The target is an archaeal HTH hxlR-type domain-containing protein.

Target sequence: MRATHGSALNLRSQIETHPHTEQVARLQQECDPVFARVDKLLALLNKSKLLHILYLLNAKQRPMRFTELKQLVDSSSTTVSRRLEELEKNGLITRRVVGTYPKTVEYNMTEDARCLAPTIQSMYDWIVERDVALV

Starting minibinder sequence: GPSPELRRQFRNAALLYLFRASRIAQQAQEQGFDPAAVVDAILALAIDDDGDGDEQATLRRFLSRNPSARRSLRRERRRFRRLRREYRAAQ

Predicted structure:
Amino acid sequence: MRATHGSALNLRSQIETHPHTEQVARLQQECDPVFARVDKLLALLNKSKLLHILYLLNAKQRPMRFTELKQLVDSSSTTVSRRLEELEKNGLITRRVVGTYPKTVEYNMTEDARCLAPTIQSMYDWIVERDVALV
Amino acid sequence: GPSPELRRQFRNAALLYLFRASRIAQQAQEQGFDPAAVVDAILALAIDDDGDGDEQATLRRFLSRNPSARRSLRRERRRFRRLRREYRAAQ
């Protein structure tokens, strides 16, 4: 007897009256967290200059300081700072204090971001290679 | 000031150039070239900076062995630089 979802369980329970319905609900539940994470990732990547910062770090393959990032991205300090905070909050970069007078901060990609970068580049390759009209 | 379309085109050209630099850095590392030197040379080319002579020589050697990368970099550099000029002229 078992319990699914603990269910002996009550799960045990009246859910079993329609096995196909239970199976569909289980599949939907298993997929929802992934789709929500995809939505959040796409919203993050769509923010102004976020991909520019990420791919500058990816290209340099070394930690960079705020001033260097700001210069190369050609954006306001407020925008760059906000994007760096968003990237850090989402685990795509790390922020490290490497000096204390003057305070010196470096930013670097995480391993997760380095694994993500080829995937995003593949999306852009697809756009260039396929003449798909996106409306 | 620059039109919304020109702003978008320049932004996208800059991003595509960074994608190219990232891909070339990976290719360079796989082939035993110094990826940092190659990337610094690529970024210098975008803004007509002469860059470091050793880094430019490293990039040149990489591109001679990778003609597809050379063609793509040349095309994307030309597009970026054209849009940069148009953007600056519209400011």
């Amino acid at each position: 007897m078992r319990a699914t979802h603990g269910s002996a369980l009550n799960l045990r329970s009246q859910i079993e009256t329609h096995p196909h319905t239970e199976q569909v609900a289980r599949l939907q539940q298993e997929c929802d967290p992934v789709f929500a994470r995809v939505d959040k990732l796409l919203a993050l990547l769509n923010k102004s200059k976020l991909l520019h910062i990420l791919y500058l770090l990816n290209a340099k393959q070394r930690p960079m300081r705020f001033t260097e990032l700001k210069q190369l991205v050609d954006s306001s300090s407020t925008t760059v700072s906000r994007r760096l905070e968003e990237l850090e909050k989402n685990g795509l970069i790390t922020r490290r204090v490497v000096g204390t007078y003057p305070k010196t901060v470096e930013y670097n990609m995480t391993e997760d971001a380095r694994c993500l970068a080829p995937t995003i580049q593949s999306m852009y390759d697809w756009i260039v290679e396929r003449d798909v009209a996106l409306v | 000031g620059p039109s919304p379309e020109l702003r978008r085109q320049f932004r996208n050209a800059a991003l595509l150039y960074l994608f190219r630099a990232s891909r070339i850095a990976q290719q360079a590392q796989e082939q035993g070239f110094d990826p940092a030197a190659v990337v610094d040379a690529i970024l210098a080319l975008a803004i007509d900076d002469d860059g470091d002579g050793d880094e430019q020589a490293t990039l040149r050697r990489f591109l001679s062995r990778n003609p597809s990368a050379r063609r793509s970099l040349r095309r994307e550099r030309r597009r970026f630089r054209r849009l940069r000029r148009e953007y600056r002229a519209a400011q």

All complexes described here are computer models, so structures and binding outcomes alike are predicted rather than measured.

Problem: The starting binder is the first template, the running best on which each variant is built and judged. How does it fare with L to N at position 15 in helix 1 and D to G at position 40 in helix 2?

Solution: The variant comes out behind in the prediction, with no reliable placement on the target. In the template, L15 rests against target L51, H52 and Y124, while D40 forms a salt bridge with target K60. Polar asparagine probably suits that nonpolar patch poorly, and glycine has no charge to offer, so either swap could be responsible.

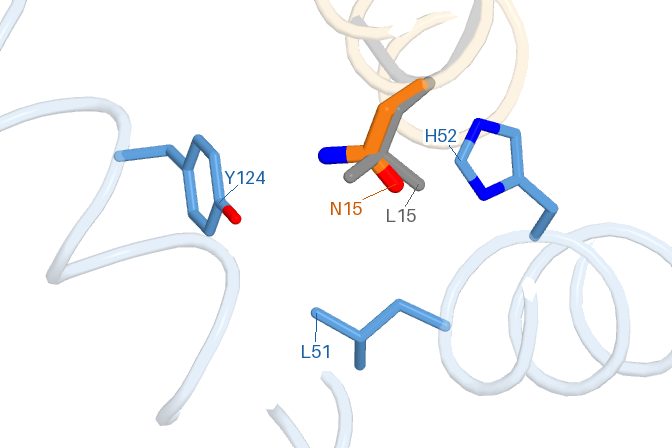
L to N at position 15 is overlaid on the template's pose, with the old side chain gray, the new one orange and target L51, H52 and Y124 blue. Only one of the repeated predictions is pictured each time, with dashes for its possible hydrogen bonds; the discussion ignores those that don't recur across predictions.

Problem: What follows from L to T at position 15 together with V to L at position 39 in helix 2?

Solution: The predicted effect is negative, and the bound arrangement is uncertain. Threonine is shorter and more polar than the leucine it replaces. Binder V39 lies against target A59 and K60, where a longer side chain may be crowded. The template stays.

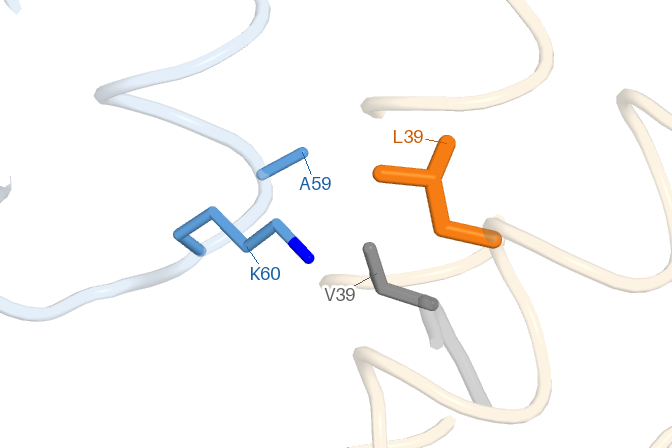
V to L at position 39 is shown with target A59 and K60.

Problem: Helix 1 receives F to M at position 19 and Q to Y at position 29. How does this variant compare?

Solution: It comes out far ahead in the prediction and becomes the template. Binder M19 keeps the phenylalanine's contacts with target Y55, Q121 and Y124, including a backbone hydrogen bond to Q121. Position 29 only grazes target Q61, before and after. Binder S22 and R23 now settle against target N58 and Q121 respectively, while binder L43 loosens from target K60. Flexible methionine may let the helix seat better, though the two swaps are not separated here.

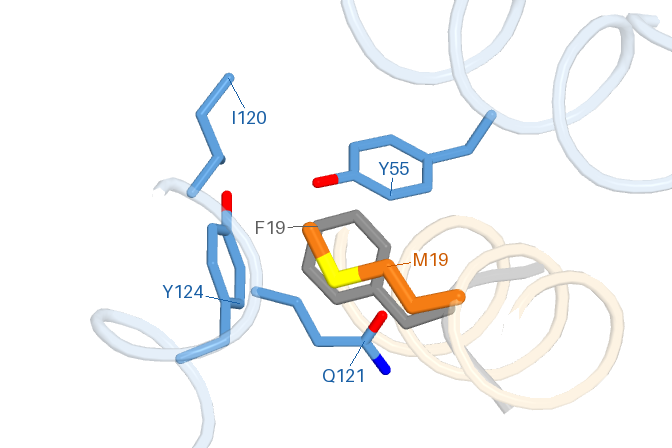
F to M at position 19 appears among target Y55, I120, Q121 and Y124.

Problem: What is the result of F to Y at position 10 in helix 1, combined with Y to Q at position 29?

Solution: The pair is computed to be favorable, and both swaps are carried forward. Binder F10 has no lasting partner, whereas Y10, with its added hydroxyl, hydrogen bonds to target D74. Binder R88 in helix 4 also gains a salt bridge to that aspartate. These polar links are the likelier explanation, since position 29, restored to glutamine, still only brushes target Q61.

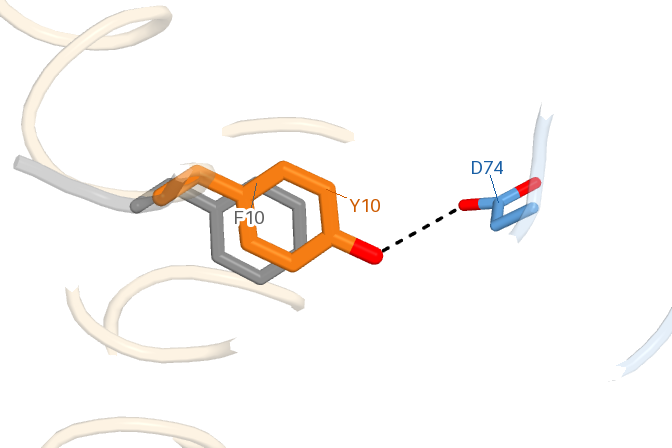
F to Y at position 10 is shown beside target D74.

Problem: How does the template respond to S to V at position 22 in helix 1 and D to Q at position 40?

Solution: By the model, the variant is far less likely to bind, and no dependable complex emerges. Binder S22 sits against target N58 and A59 and hydrogen bonds to N58. Valine is bulkier and lacks the hydroxyl, while neutral glutamine at position 40 cannot keep the salt bridge to target K60. Both losses plausibly matter.

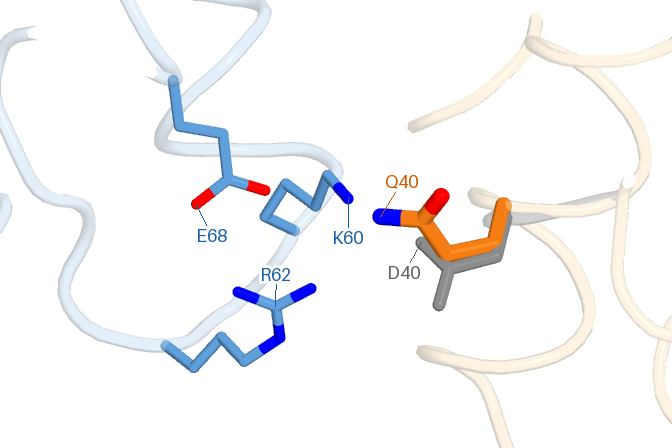
D to Q at position 40 is laid onto the template's pose near target K60, R62 and E68.

Problem: Suppose helix 1 carries R to L at position 11 and A to T at position 14. What is the outcome?

Solution: This combination is computed to be unfavorable. Binder L11 keeps the backbone hydrogen bond to target H52, but leans on target K49 where the arginine leans on H52. Binder T14 meets H52 more fully than alanine does. With contacts mostly traded, the structure offers no clear reason for the decline.

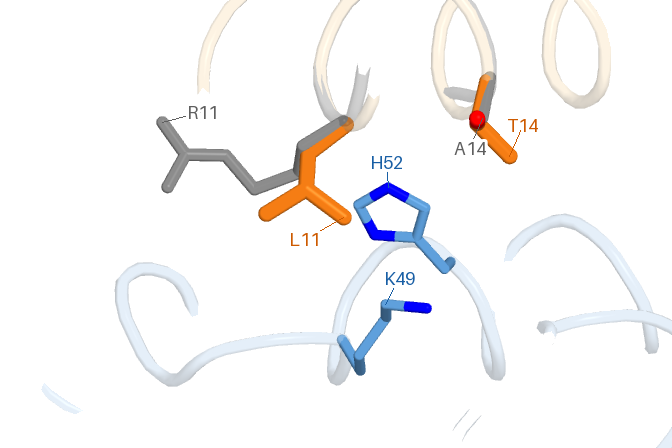
R to L at position 11 and A to T at position 14 appear with target K49 and H52.

Problem: What does L to T at position 15 do on its own?

Solution: The predicted effect is strongly negative, and the model cannot place the binder with confidence. This time the result belongs to a single swap. Binder L15 spans target L51, H52 and Y124, and threonine probably lacks the reach and nonpolar surface to do the same. Its branching next to the backbone also tends to suit helices less well.

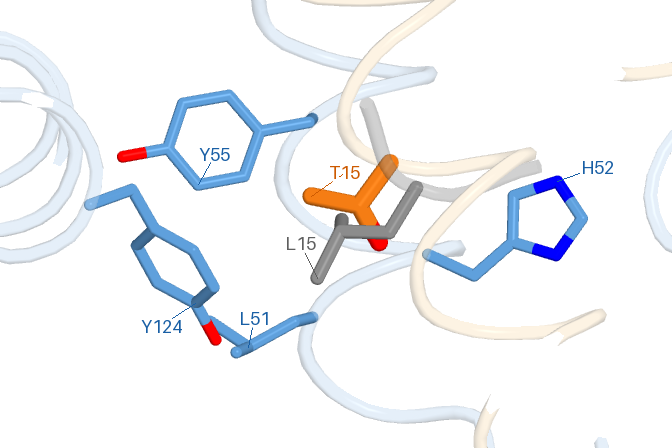
L to T at position 15 is shown among target L51, H52, Y55 and Y124.

Problem: Where does a variant rank with R to V at position 23 in helix 1 and L to K at position 43 in helix 2?

Solution: It falls far behind in the prediction, without a well-defined binding mode. Binder R23 runs along target Q121 and forms a salt bridge with target D125, and valine has neither the length nor the charge for that role. Binder L43 only skims target L56 and K60, but a lysine there might be repelled by K60.

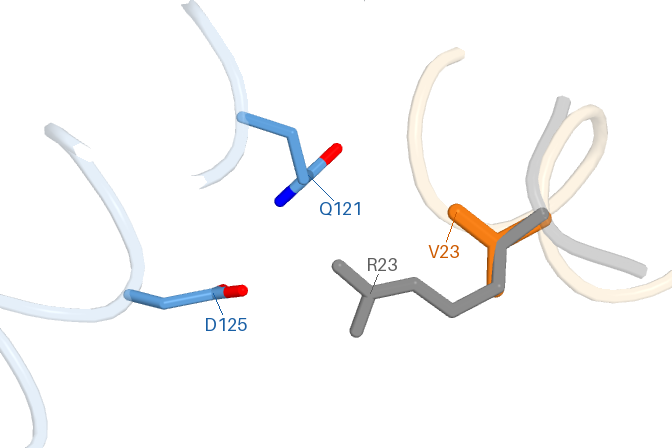
R to V at position 23 is overlaid on the template's pose beside target Q121 and D125.

Problem: What happens when helix 1 takes L to Y at position 18 and Q to D at position 29?

Solution: The model makes this variant less likely to bind. Binder Y18 keeps the leucine's contacts with target H52 and L56, adds target Y55 and hydrogen bonds to the backbone of target L72. Binder L43 and I47 also gain contact with target L56 and Q71 respectively. However, binder L15 loses target Y124, and D29 gives up the faint touch on target Q61. The larger ring may shift the helix at the expense of L15, so added contacts need not mean a better design.

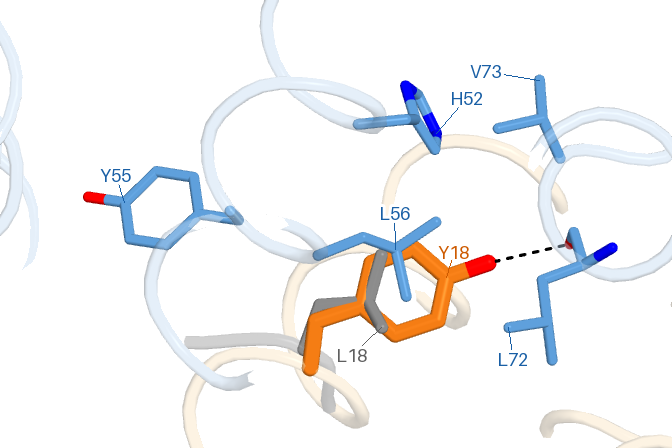
L to Y at position 18 appears with target H52, Y55, L56, L72 and V73.

Problem: How do R to L at position 11 and M to V at position 19 perform together?

Solution: They are computed to be highly unfavorable, leaving the binder's position unresolved. Binder M19 reaches target Y55, Q121 and Y124, a surface that short, branched valine probably cannot cover. The earlier variant with L11 still has a defined complex, which points toward V19 without proving it the cause.

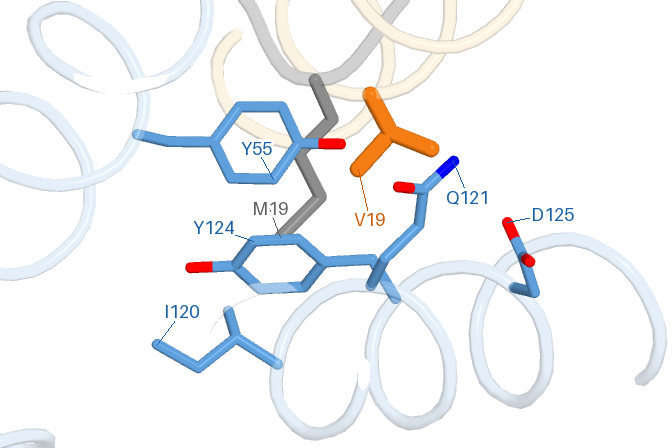
M to V at position 19 is shown with target Y55, I120, Q121, Y124 and D125.

Problem: What is the effect of R to F at position 23 plus V to L at position 39?

Solution: The predicted effect is large and negative, with no trustworthy docking arrangement. Phenylalanine supplies bulk but cannot pair with the charge of target D125 as binder R23 does. Leucine at position 39 may also disturb the fit against target A59 and K60, although that swap is never tested alone.

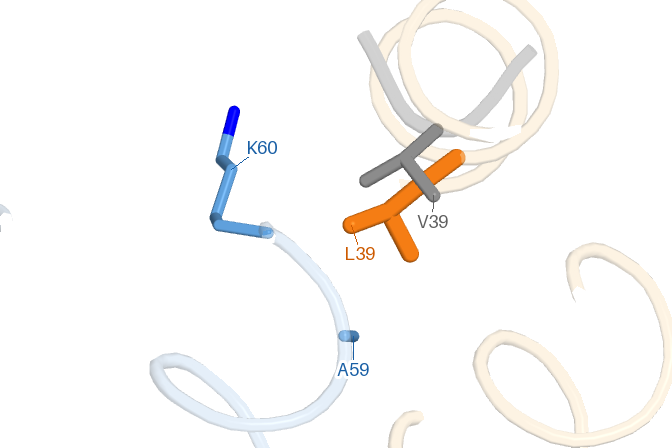
V to L at position 39 appears next to target A59 and K60.

Problem: A variant combines M to F at position 19 with S to F at position 22. How does it fare?

Solution: It comes out far behind in the prediction, and the model settles on no clear complex. Phenylalanine at position 19 is accommodated in the starting design, so suspicion falls more on position 22. A large ring there would remove the serine hydroxyl and could collide with target N58 and A59. Giving up methionine may add to the cost.

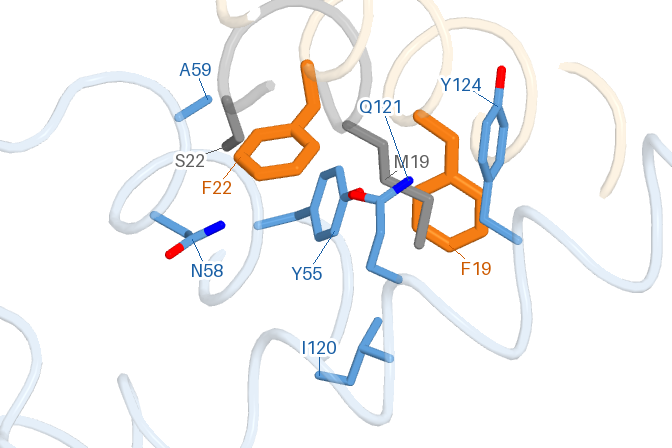
M to F at position 19 and S to F at position 22 are shown with target Y55, N58, A59, Q121 and Y124.

Problem: What comes of L to M at position 18 and R to N at position 23?

Solution: Binding becomes much less likely, by the model. Binder M18 holds on to target H52 but loses L56. Binder N23, shorter than arginine and uncharged, makes neither the contact with target Q121 nor the salt bridge to D125. Binder L15 also parts from target Y124. The decline probably reflects these combined losses along helix 1.

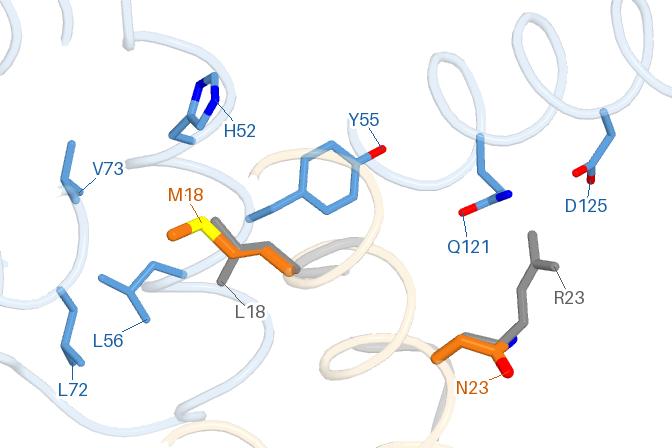
L to M at position 18 and R to N at position 23 appear with target H52, Y55, L56, Q121 and D125.

Problem: How does the prediction move with Q to A at position 26 in helix 1 and D to I at position 40?

Solution: The pair is computed to be strongly unfavorable, and its bound geometry is in doubt. Binder Q26 has only a glancing contact with target Q61, so removing the salt bridge from binder D40 to target K60 seems the greater loss. Every variant replacing D40 ranks lower, though each carries a second swap.

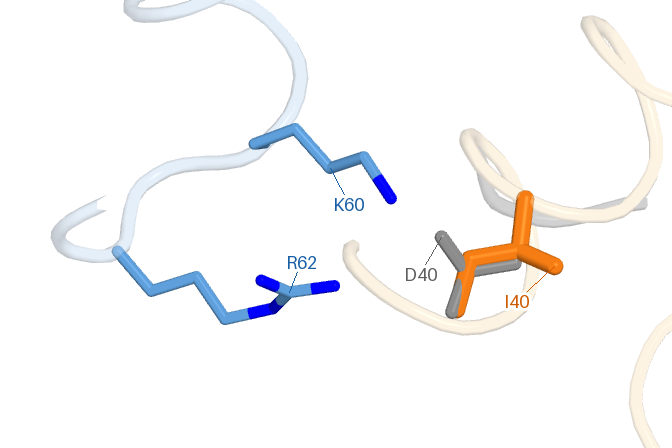
D to I at position 40 is laid onto the template's pose with target K60 and R62.

Problem: Consider R to K at position 23 and A to L at position 25, both in helix 1. What results?

Solution: The variant lands far behind in the prediction. Binder K23 preserves the contact with target Q121 and the salt bridge to D125, and L25 presses against target A59 and Q61, which alanine hardly reaches. Meanwhile, binder S22 loses target A59 and binder V39 loses target K60. The leucine may wedge this region apart, though lysine could also be an imperfect substitute for arginine.

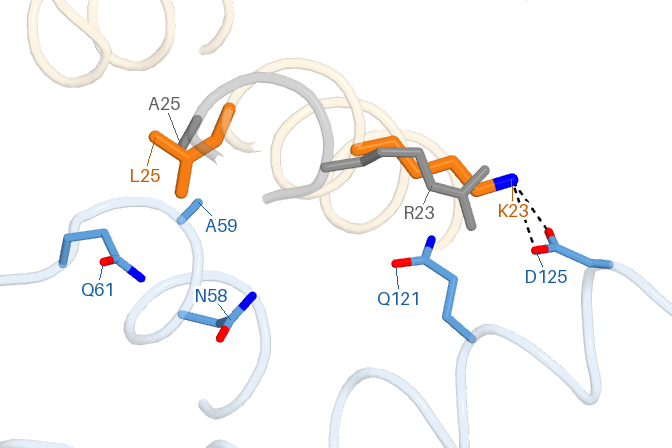
R to K at position 23 and A to L at position 25 are shown with target N58, A59, Q61, Q121 and D125.

Problem: What does the single swap of R to E at position 11 do?

Solution: Its predicted effect is positive, and the variant becomes the template. The backbone hydrogen bond to target H52 persists, while the side chain's contact moves from H52 to target K49. A negative charge probably suits the neighborhood of that lysine better than a positive one, although no salt bridge is modelled. Leucine also reaches K49, in a lower-ranked double swap, hinting that touching it is not enough.

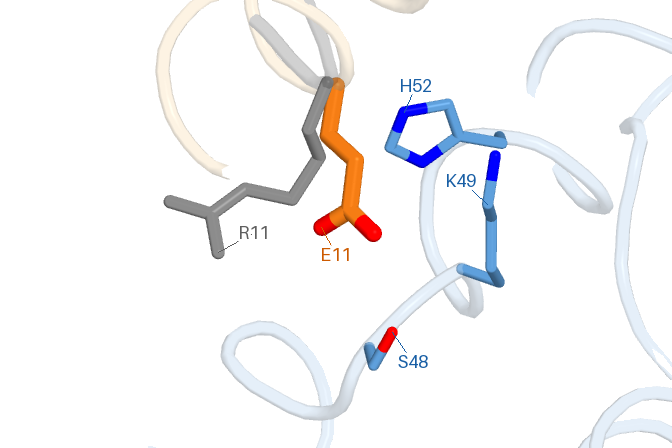
R to E at position 11 appears beside target S48, K49 and H52.

Problem: On this template, how do M to Y at position 19 and A to T at position 25 fare?

Solution: The variant is computed to be unfavorable and is not kept. Binder Y19 meets target Y55, Q121 and Y124 as methionine does, T25 remains at the fringe of target A59 and Q61, and binder R20 gains a hydrogen bond to target Y124. These contacts do not explain the result.

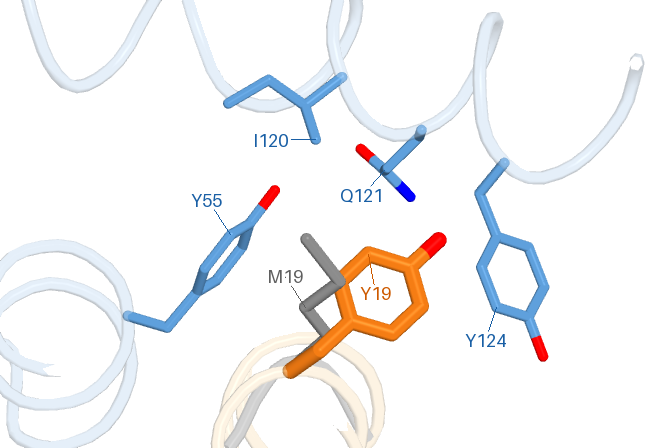
M to Y at position 19 is shown among target Y55, I120, Q121 and Y124.

The best design overall carries F to Y at position 10, R to E at position 11 and F to M at position 19. It comes out far ahead of the start in the prediction, with a confidently modelled interface.

Final sequence: GPSPELRRQYENAALLYLMRASRIAQQAQEQGFDPAAVVDAILALAIDDDGDGDEQATLRRFLSRNPSARRSLRRERRRFRRLRREYRAAQ

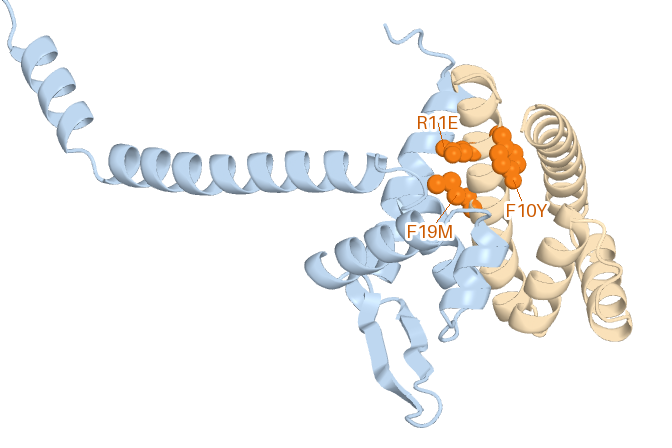
The whole final complex shows the target in pale blue and the binder in pale orange, with side chains that differ from the start as orange spheres.

Against this target, the predictions favor a nonpolar core on binder helix 1: L15 against target L51, H52 and Y124, L18 against target H52, Y55 and L56, and flexible M19 against target Y55, Q121 and Y124. Beside it they favor small, polar S22, which in the final model hydrogen bonds to target N58 and the backbone of Y55 and A59, and compact V39 from helix 2 against target A59 and K60.

Around that core, the predictions favor complementary charges and hydrogen bonds: binder R23 with target D125, binder D40 with target K60, binder Y10 and R88 with target D74, and binder E11 near target K49. Only the preferences at positions 11 and 15 rest on single swaps, so the others are less certain.

On the binder, the predictions argue against a short polar residue at position 15, loss of charge at 23 or 40, valine or an aromatic ring in place of M19, and extra bulk at 18, 22, 25 or 39, especially where a new contact comes at the cost of an established one.